Student: The target is the transcriptional regulator MraZ from a Microthrixaceae bacterium: MDFWEYNEHNIDDKGRLVLPASFRSAFESGGLLTYHGRYLALFEYARWEAHLRTMRDSGNFSPQELRYLKSFVTEFTPDGQHRVTVPTRLRDRAGIDREVALIGMGDHVAVYARDVWKAFEEELDSGGDLADRLAEAL

The starting design is an 82-residue minibinder: MSKEELEELVEELAELIKRFKKSKPPSEEDMRELFEEAKEILENYGMSPEDMEMLIAYFFYLLSLYMKRSEREKEKKRRRRR

Computed backbone of the complex, before any changes:
């Protein structure tokens, strides 16, 4: 599945994230939760292996950095209510408490703390909504 | 970044999105191409590697908003034909 939608969700008191309806079919048989510094990501198994190749080929990551990132990879299987448990150690590292933003990135779903995402959005918007300005230019 | 640079960035991103005149989600190949081209555009504005990942995610967020708006407009037109 190609992930392209933006969604806002909350993590519950047990550390579970409800998958948006549009993403559920991709992960019915499970997936990988990964750590990328400022965000977490959801990958299908084959997509994670391809993504690692892209990261290696980019020249932006040393072999040691790639091994470090791979050490956080956690398998998940959504429960009957389509919830994914996000381990506390990963949430703490990504600065995630309750509110998240989910961004479809094509081959994965990026999960940001919502306050981090909104702060970044505010930095980019200069006097107006960037989305509205793009719509006007289109 | 300057006001002029921001407007140039917006214009370049808009032209990139226009190429996808799509009523459906982008394919895997489309997303990969968008990723590489958006990255190239953003690099021209001197972005740090740390900010690059978030800026690319922000570009896909904007693409999502644009595609959802386009789908709603097409649905309205379909309803009115009946």
């Amino acid at each position: 599945m190609d992930f392209w939608e933006y969604n806002e969700h909350n993590i519950d008191d047990k550390g579970r994230l409800v998958l948006p309806a549009s993403f559920r079919s991709a992960f019915e048989s499970g997936g990988l939760l990964t750590y990328h510094g400022r965000y977490l990501a959801l990958f299908e198994y084959a997509r994670w292996e391809a993504h690692l190749r892209t990261m290696r080929d980019s020249g932006n990551f040393s072999p040691q950095e790639l091994r470090y990132l791979k050490s956080f990879v956690t398998e998940f299987t959504p429960d009957g209510q389509h919830r994914v448990t996000v381990p506390t150690r990963l949430r703490d590292r990504a600065g995630i408490d309750r509110e998240v933003a989910l961004i479809g990135m094509g081959d994965h779903v990026a999960v940001y703390a919502r306050d981090v995402w909104k702060a970044f959005e505010e930095e980019l918007d200069s006097g107006g909504d960037l989305a509205d300005r793009l719509a006007e230019a289109l | 970044m300057s006001k002029e640079e921001l407007e140039e960035l917006v214009e370049e991103l808009a032209e990139l999105i226009k190429r996808f005149k799509k009523s459906k989600p982008p394919s895997e190949e489309d997303m990969r191409e968008l990723f590489e081209e958006a990255k190239e555009i953003l690099e021209n504005y001197g972005m740090s590697p740390e900010d690059m990942e978030m800026l690319i995610a922000y570009f896909f967020y904007l693409l999502s908003l644009y595609m959802k708006r386009s789908e709603r407009e097409k649905e309205k037109k379909r309803r009115r034909r009946r």

Where do they meet?

Tutor: Binder helix 3 lies across target M105, Y112, W117, F120 and L124. Helix 1 meets the target's C-terminal stretch, while helix 2 sits near its N-terminus. Every structure and binding effect discussed here is computed, not measured.

Student: What does Y61F/Y66D do in helix 3?

Tutor: Predicted affinity decreases. Binder Y61 hydrogen-bonds to target E121, and binder Y66 touches target L138. The mutant has no reliable placement, but removing the bonding hydroxyl or putting a charge beside leucine could each hurt.

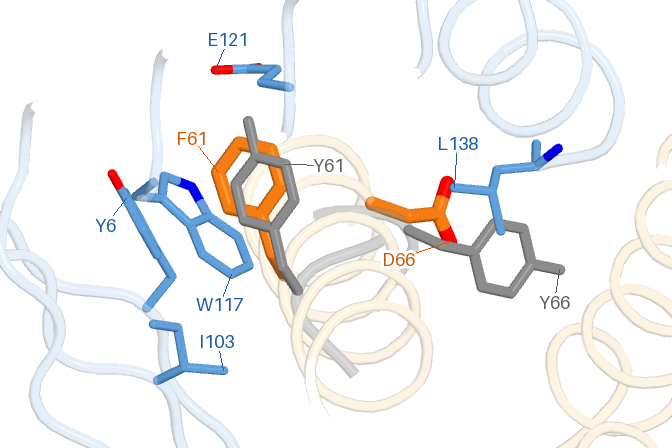
Y61F/Y66D near target Y6, W117, E121 and L138, with old side chains gray, new ones orange and target residues blue. These views use one predicted model apiece and draw its polar contacts as dashes; only those that persist from model to model count as bonds in the text.

Student: And L55F/Y58R, in the same helix?

Tutor: The pair is computed to be unfavorable. Binder L55 rests against target F120 and L124, and binder Y58 against target W117, E121, L124 and L130. Arginine may suit this largely hydrophobic patch poorly, though the new contacts are uncertain.

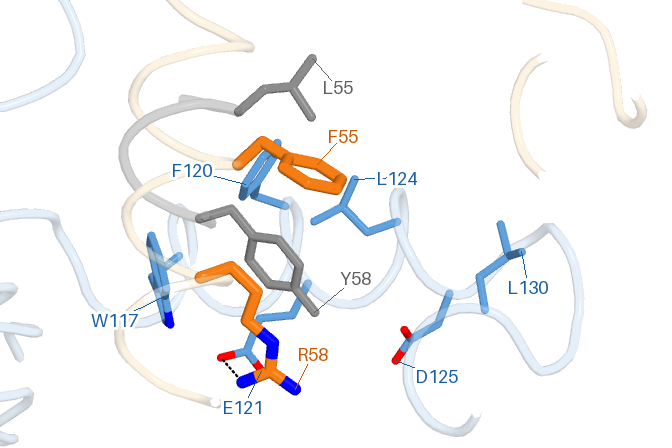
L55F/Y58R beside target W117, F120, E121 and L124.

Student: What about S64A/M67V, further along?

Tutor: It is predicted to be neutral and is not kept. Alanine loses the hydrogen bond to the target's Y6 backbone but touches that residue, while valine gives up methionine's contact with target W4. Neither lost interaction seems essential.

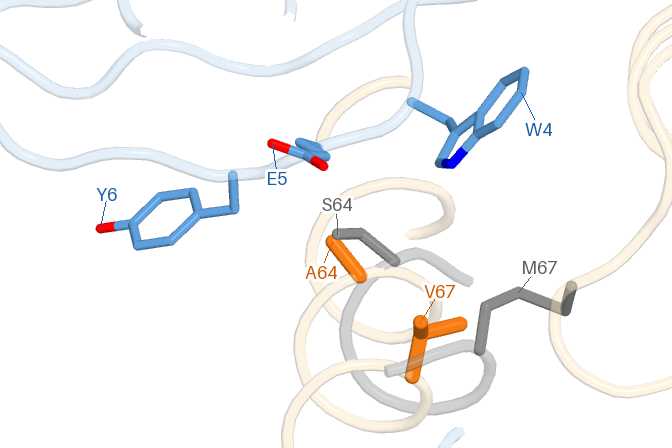
S64A/M67V beside target W4, E5 and Y6.

Student: How does L6K/Y58R fare?

Tutor: It is expected to reduce affinity, and no dependable complex emerges. Binder L6, in helix 1, only grazes the target beforehand. Y58R is common to two unfavorable trials, which casts suspicion on it without isolating it.

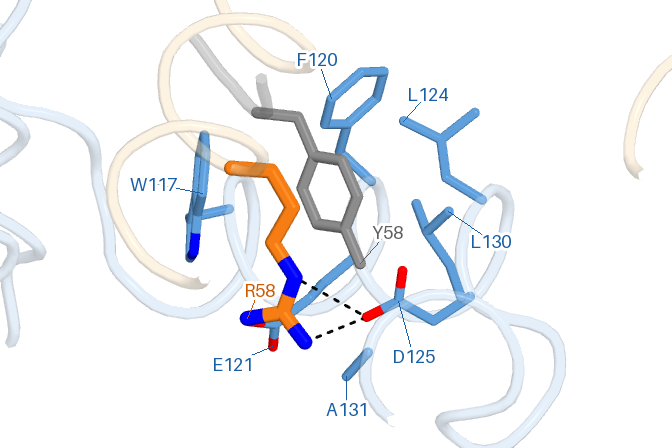
Y58R among target W117, F120, L124 and L130.

Student: And V10F/A57L?

Tutor: The calculation disfavors it. Binder V10 meets target L130, R133 and L134, while binder A57 nestles against target M105, Y112 and W117. Larger side chains may crowd either spot, though the mutant's position is unresolved.

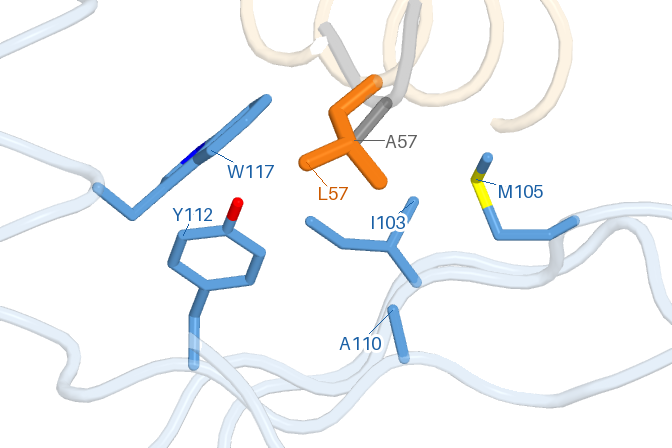
A57L near target M105, Y112 and W117.

Student: What comes of L55Y/S64Q/E71A in helix 3?

Tutor: Predicted affinity is essentially unchanged, so the start remains the running best. Tyrosine keeps leucine's contacts with target F120 and L124, glutamine shifts the backbone hydrogen bond from target Y6 to W4, and alanine forfeits only a marginal contact.

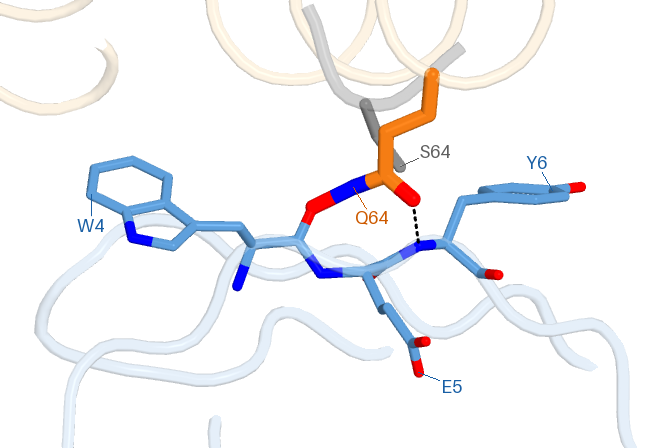
S64Q alongside target W4, E5 and Y6.

Student: And L6V/A57V?

Tutor: This is predicted to be deleterious, with no trustworthy arrangement to inspect. Binder L6 is peripheral, so I suspect that even valine is too bulky where binder A57 faces target M105, Y112 and W117.

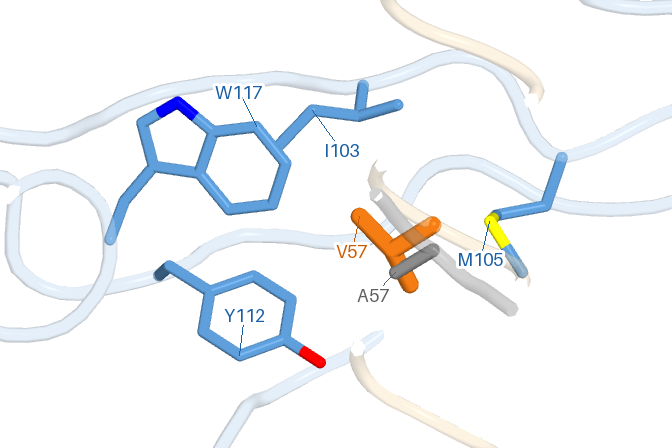
A57V with target I103, M105, Y112 and W117.

Student: What happens with L13A/K18V/Y58N?

Tutor: Predicted affinity decreases sharply. In helix 1, binder L13 grazes target L134, and binder K18 hydrogen-bonds to the target's A137 backbone. The new geometry is unclear, but valine's side chain cannot make that bond, and asparagine offers much less packing surface than tyrosine.

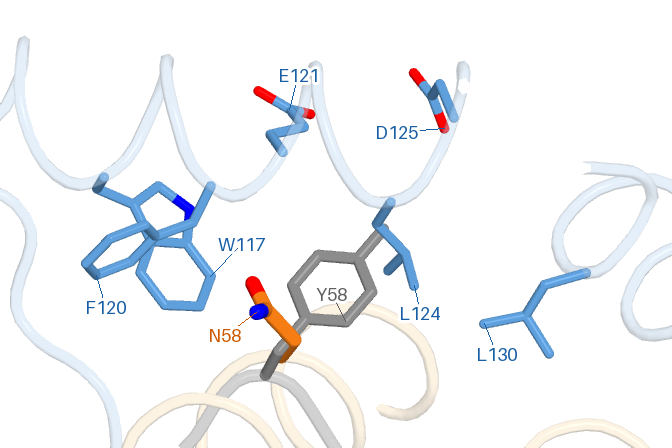
Y58N near target W117, E121, L124 and L130.

Student: And M54V/Y58L/L62Y?

Tutor: It is computed to be unfavorable and cannot be placed with confidence. The original helix 3 residues cover the target from Y112 and W117 across to L130 and L134. The replacements are still largely hydrophobic, so shape probably matters too.

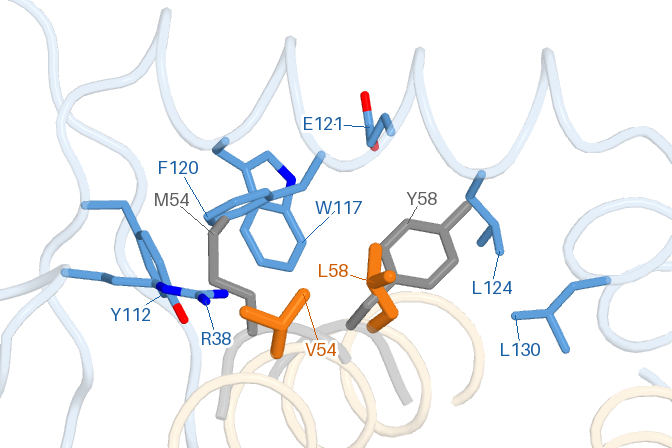
M54V/Y58L beside target Y112, W117, F120 and L124.

Student: What does A14V/F35K do?

Tutor: It is expected to enhance affinity greatly and becomes the running best. In helix 1, valine trades alanine's contact with target L138 for L130 and L134, plausibly a fuller hydrophobic fit. In helix 2, lysine brushes target M105 and D107, where phenylalanine has no lasting contact. Binder E11 also gains a salt bridge to target R133. Neither mutation can take sole credit.

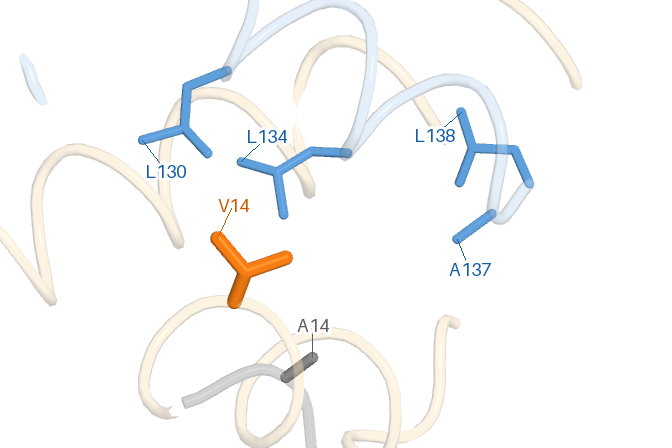
A14V near target L130, L134, A137 and L138.

Student: From there, what about Y58I/Y61W?

Tutor: The calculation strongly disfavors it. Isoleucine loses tyrosine's contacts with target E121 and L130, and tryptophan keeps the packing at position 61 but loses the hydrogen bond to target E121. Binder L55 also comes away from target F120 and L124, suggesting a wider disturbance.

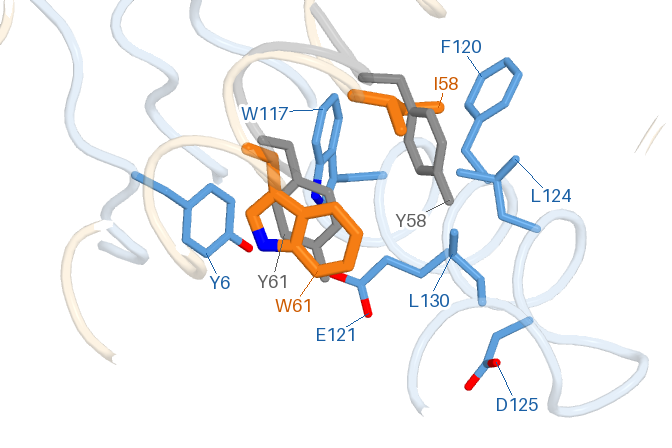
Y58I/Y61W among target Y6, W117, F120 and E121.

Student: And I17R/E50A?

Tutor: Predicted affinity decreases. Arginine leaves target L134 for L138 and a hydrogen bond to the A137 backbone, while binder position 50 only skims target R38 either way. Helix 1 gains some contacts but loses its E11 salt bridge and V14's contact with target L134, which may cost more.

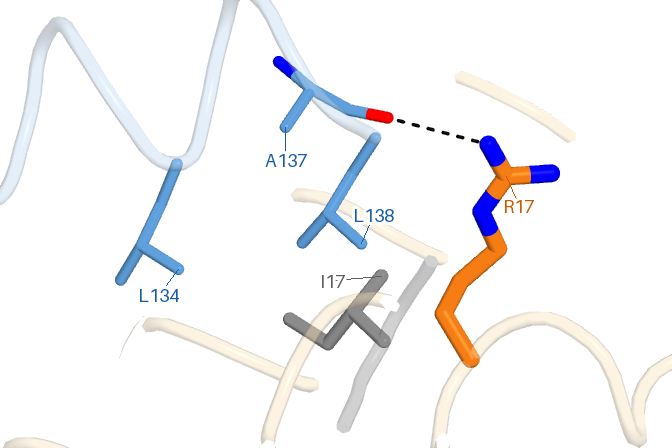
I17R beside target L134, A137 and L138.

Student: How does E11D/R69L fare?

Tutor: It is predicted to be beneficial and is carried forward. Aspartate keeps the salt bridge to target R133. In helix 3, leucine gives up arginine's bridge to target D132 but reaches target L134, as binder L65 now does. That added hydrophobic cover may explain the gain.

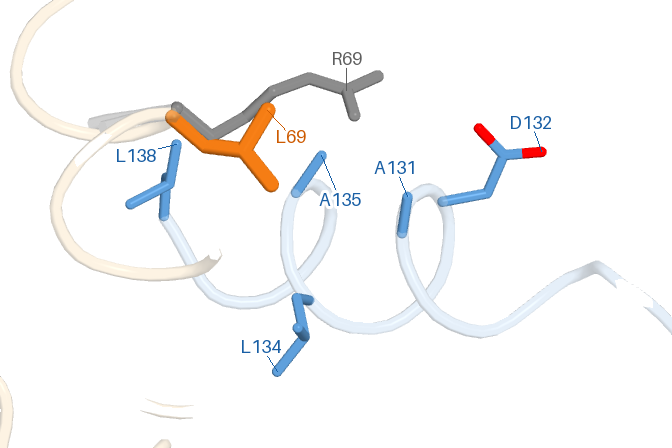
R69L near target D132, L134 and A135.

Student: And K18R/K22A/M54F?

Tutor: Predicted affinity increases, making this the running best. Arginine retains the contact with target A137, and binder loop position 22 stays off the interface. Phenylalanine keeps target Y112 and F120, loses W117, and adds R38 and V116. A ring plausibly suits these aromatic neighbors, although it is not tried alone and binder D51 and E53 lose polar contacts.

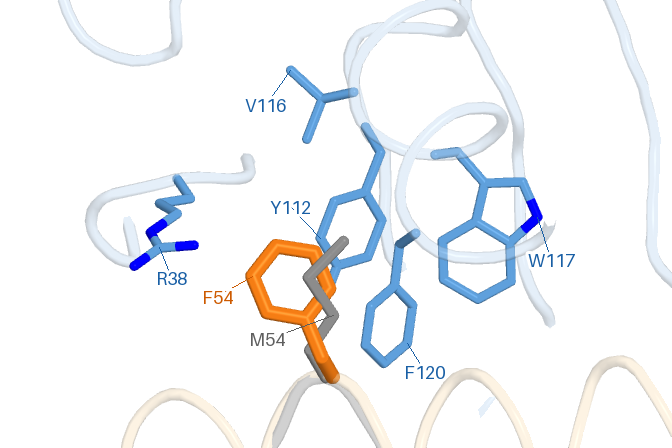
M54F among target R38, Y112, V116, W117 and F120.

Student: What about E50A/F60M/S64N in helix 3?

Tutor: It is expected to reduce affinity substantially. Alanine removes the salt bridge that binder E50 now makes with target R38, and methionine touches target W4 instead of M105. Asparagine adds a hydrogen bond to the target's W4 backbone, apparently too little compensation.

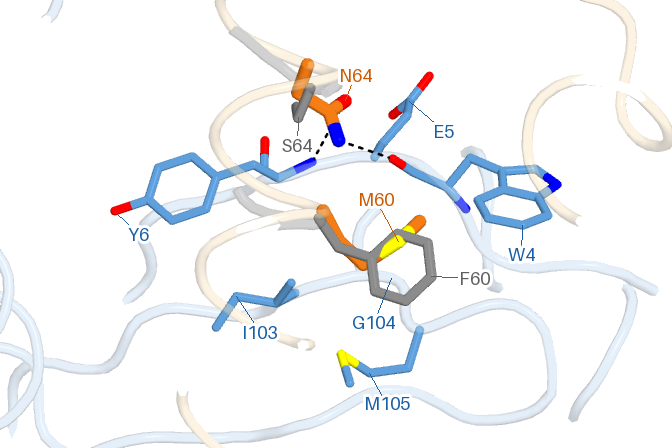
F60M/S64N near target W4, E5, Y6 and M105.

Student: And D11M/P25A/K35R?

Tutor: The set is computed to be unfavorable. Methionine touches target R133 but cannot keep the salt bridge, while alanine preserves the loop's contact with target W4. Arginine gains a hydrogen bond to the target's M105 backbone. The lost charge pair or a looser loop might outweigh that.

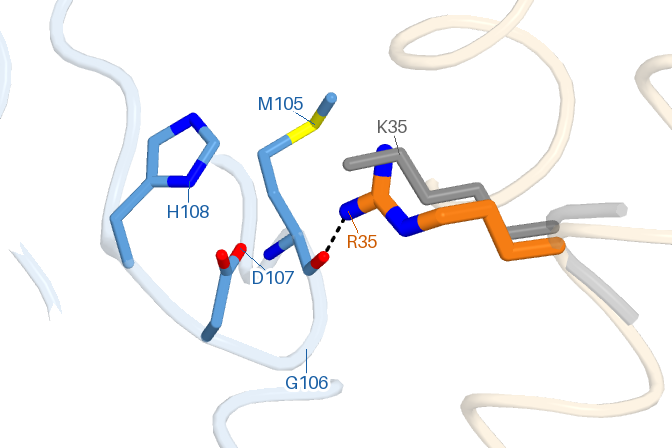
K35R beside target M105, G106 and D107.

Student: Which design is best overall?

Tutor: The one carrying D11, V14, R18, A22, K35, F54 and L69, from E11D/A14V/K18R/K22A/F35K/M54F/R69L. It is strongly favored over the start by the calculation, with a confidently modelled interface: MSKEELEELVDELVELIRRFKASKPPSEEDMRELKEEAKEILENYGMSPEDMEFLIAYFFYLLSLYMKLSEREKEKKRRRRR

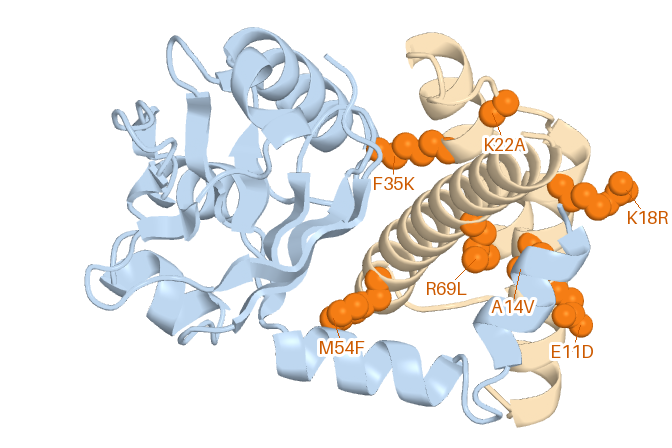
The final complex, with the target pale blue, the binder pale orange and side chains that differ from the start as orange spheres.

Student: So what does this target want from a binder?

Tutor: The predictions favor a closely fitted helix 3 against target M105, Y112, W117 and F120. On the binder, that means aromatic rings at 54 and 60, a small residue at 57, and tyrosines at 58 and 61, the latter hydrogen-bonding to target E121. Around that core, they favor aliphatic side chains at binder 14 and 69 against target L134, and acidic ones at binder 11 and 50 facing target R133 and R38. Binder positions 55, 64 and 67 look more tolerant.

They disfavor designs that enlarge binder A57, replace either central tyrosine, or give up those salt bridges, even when a backbone hydrogen bond appears elsewhere. Because every trial combines mutations, each single-position preference remains an inference.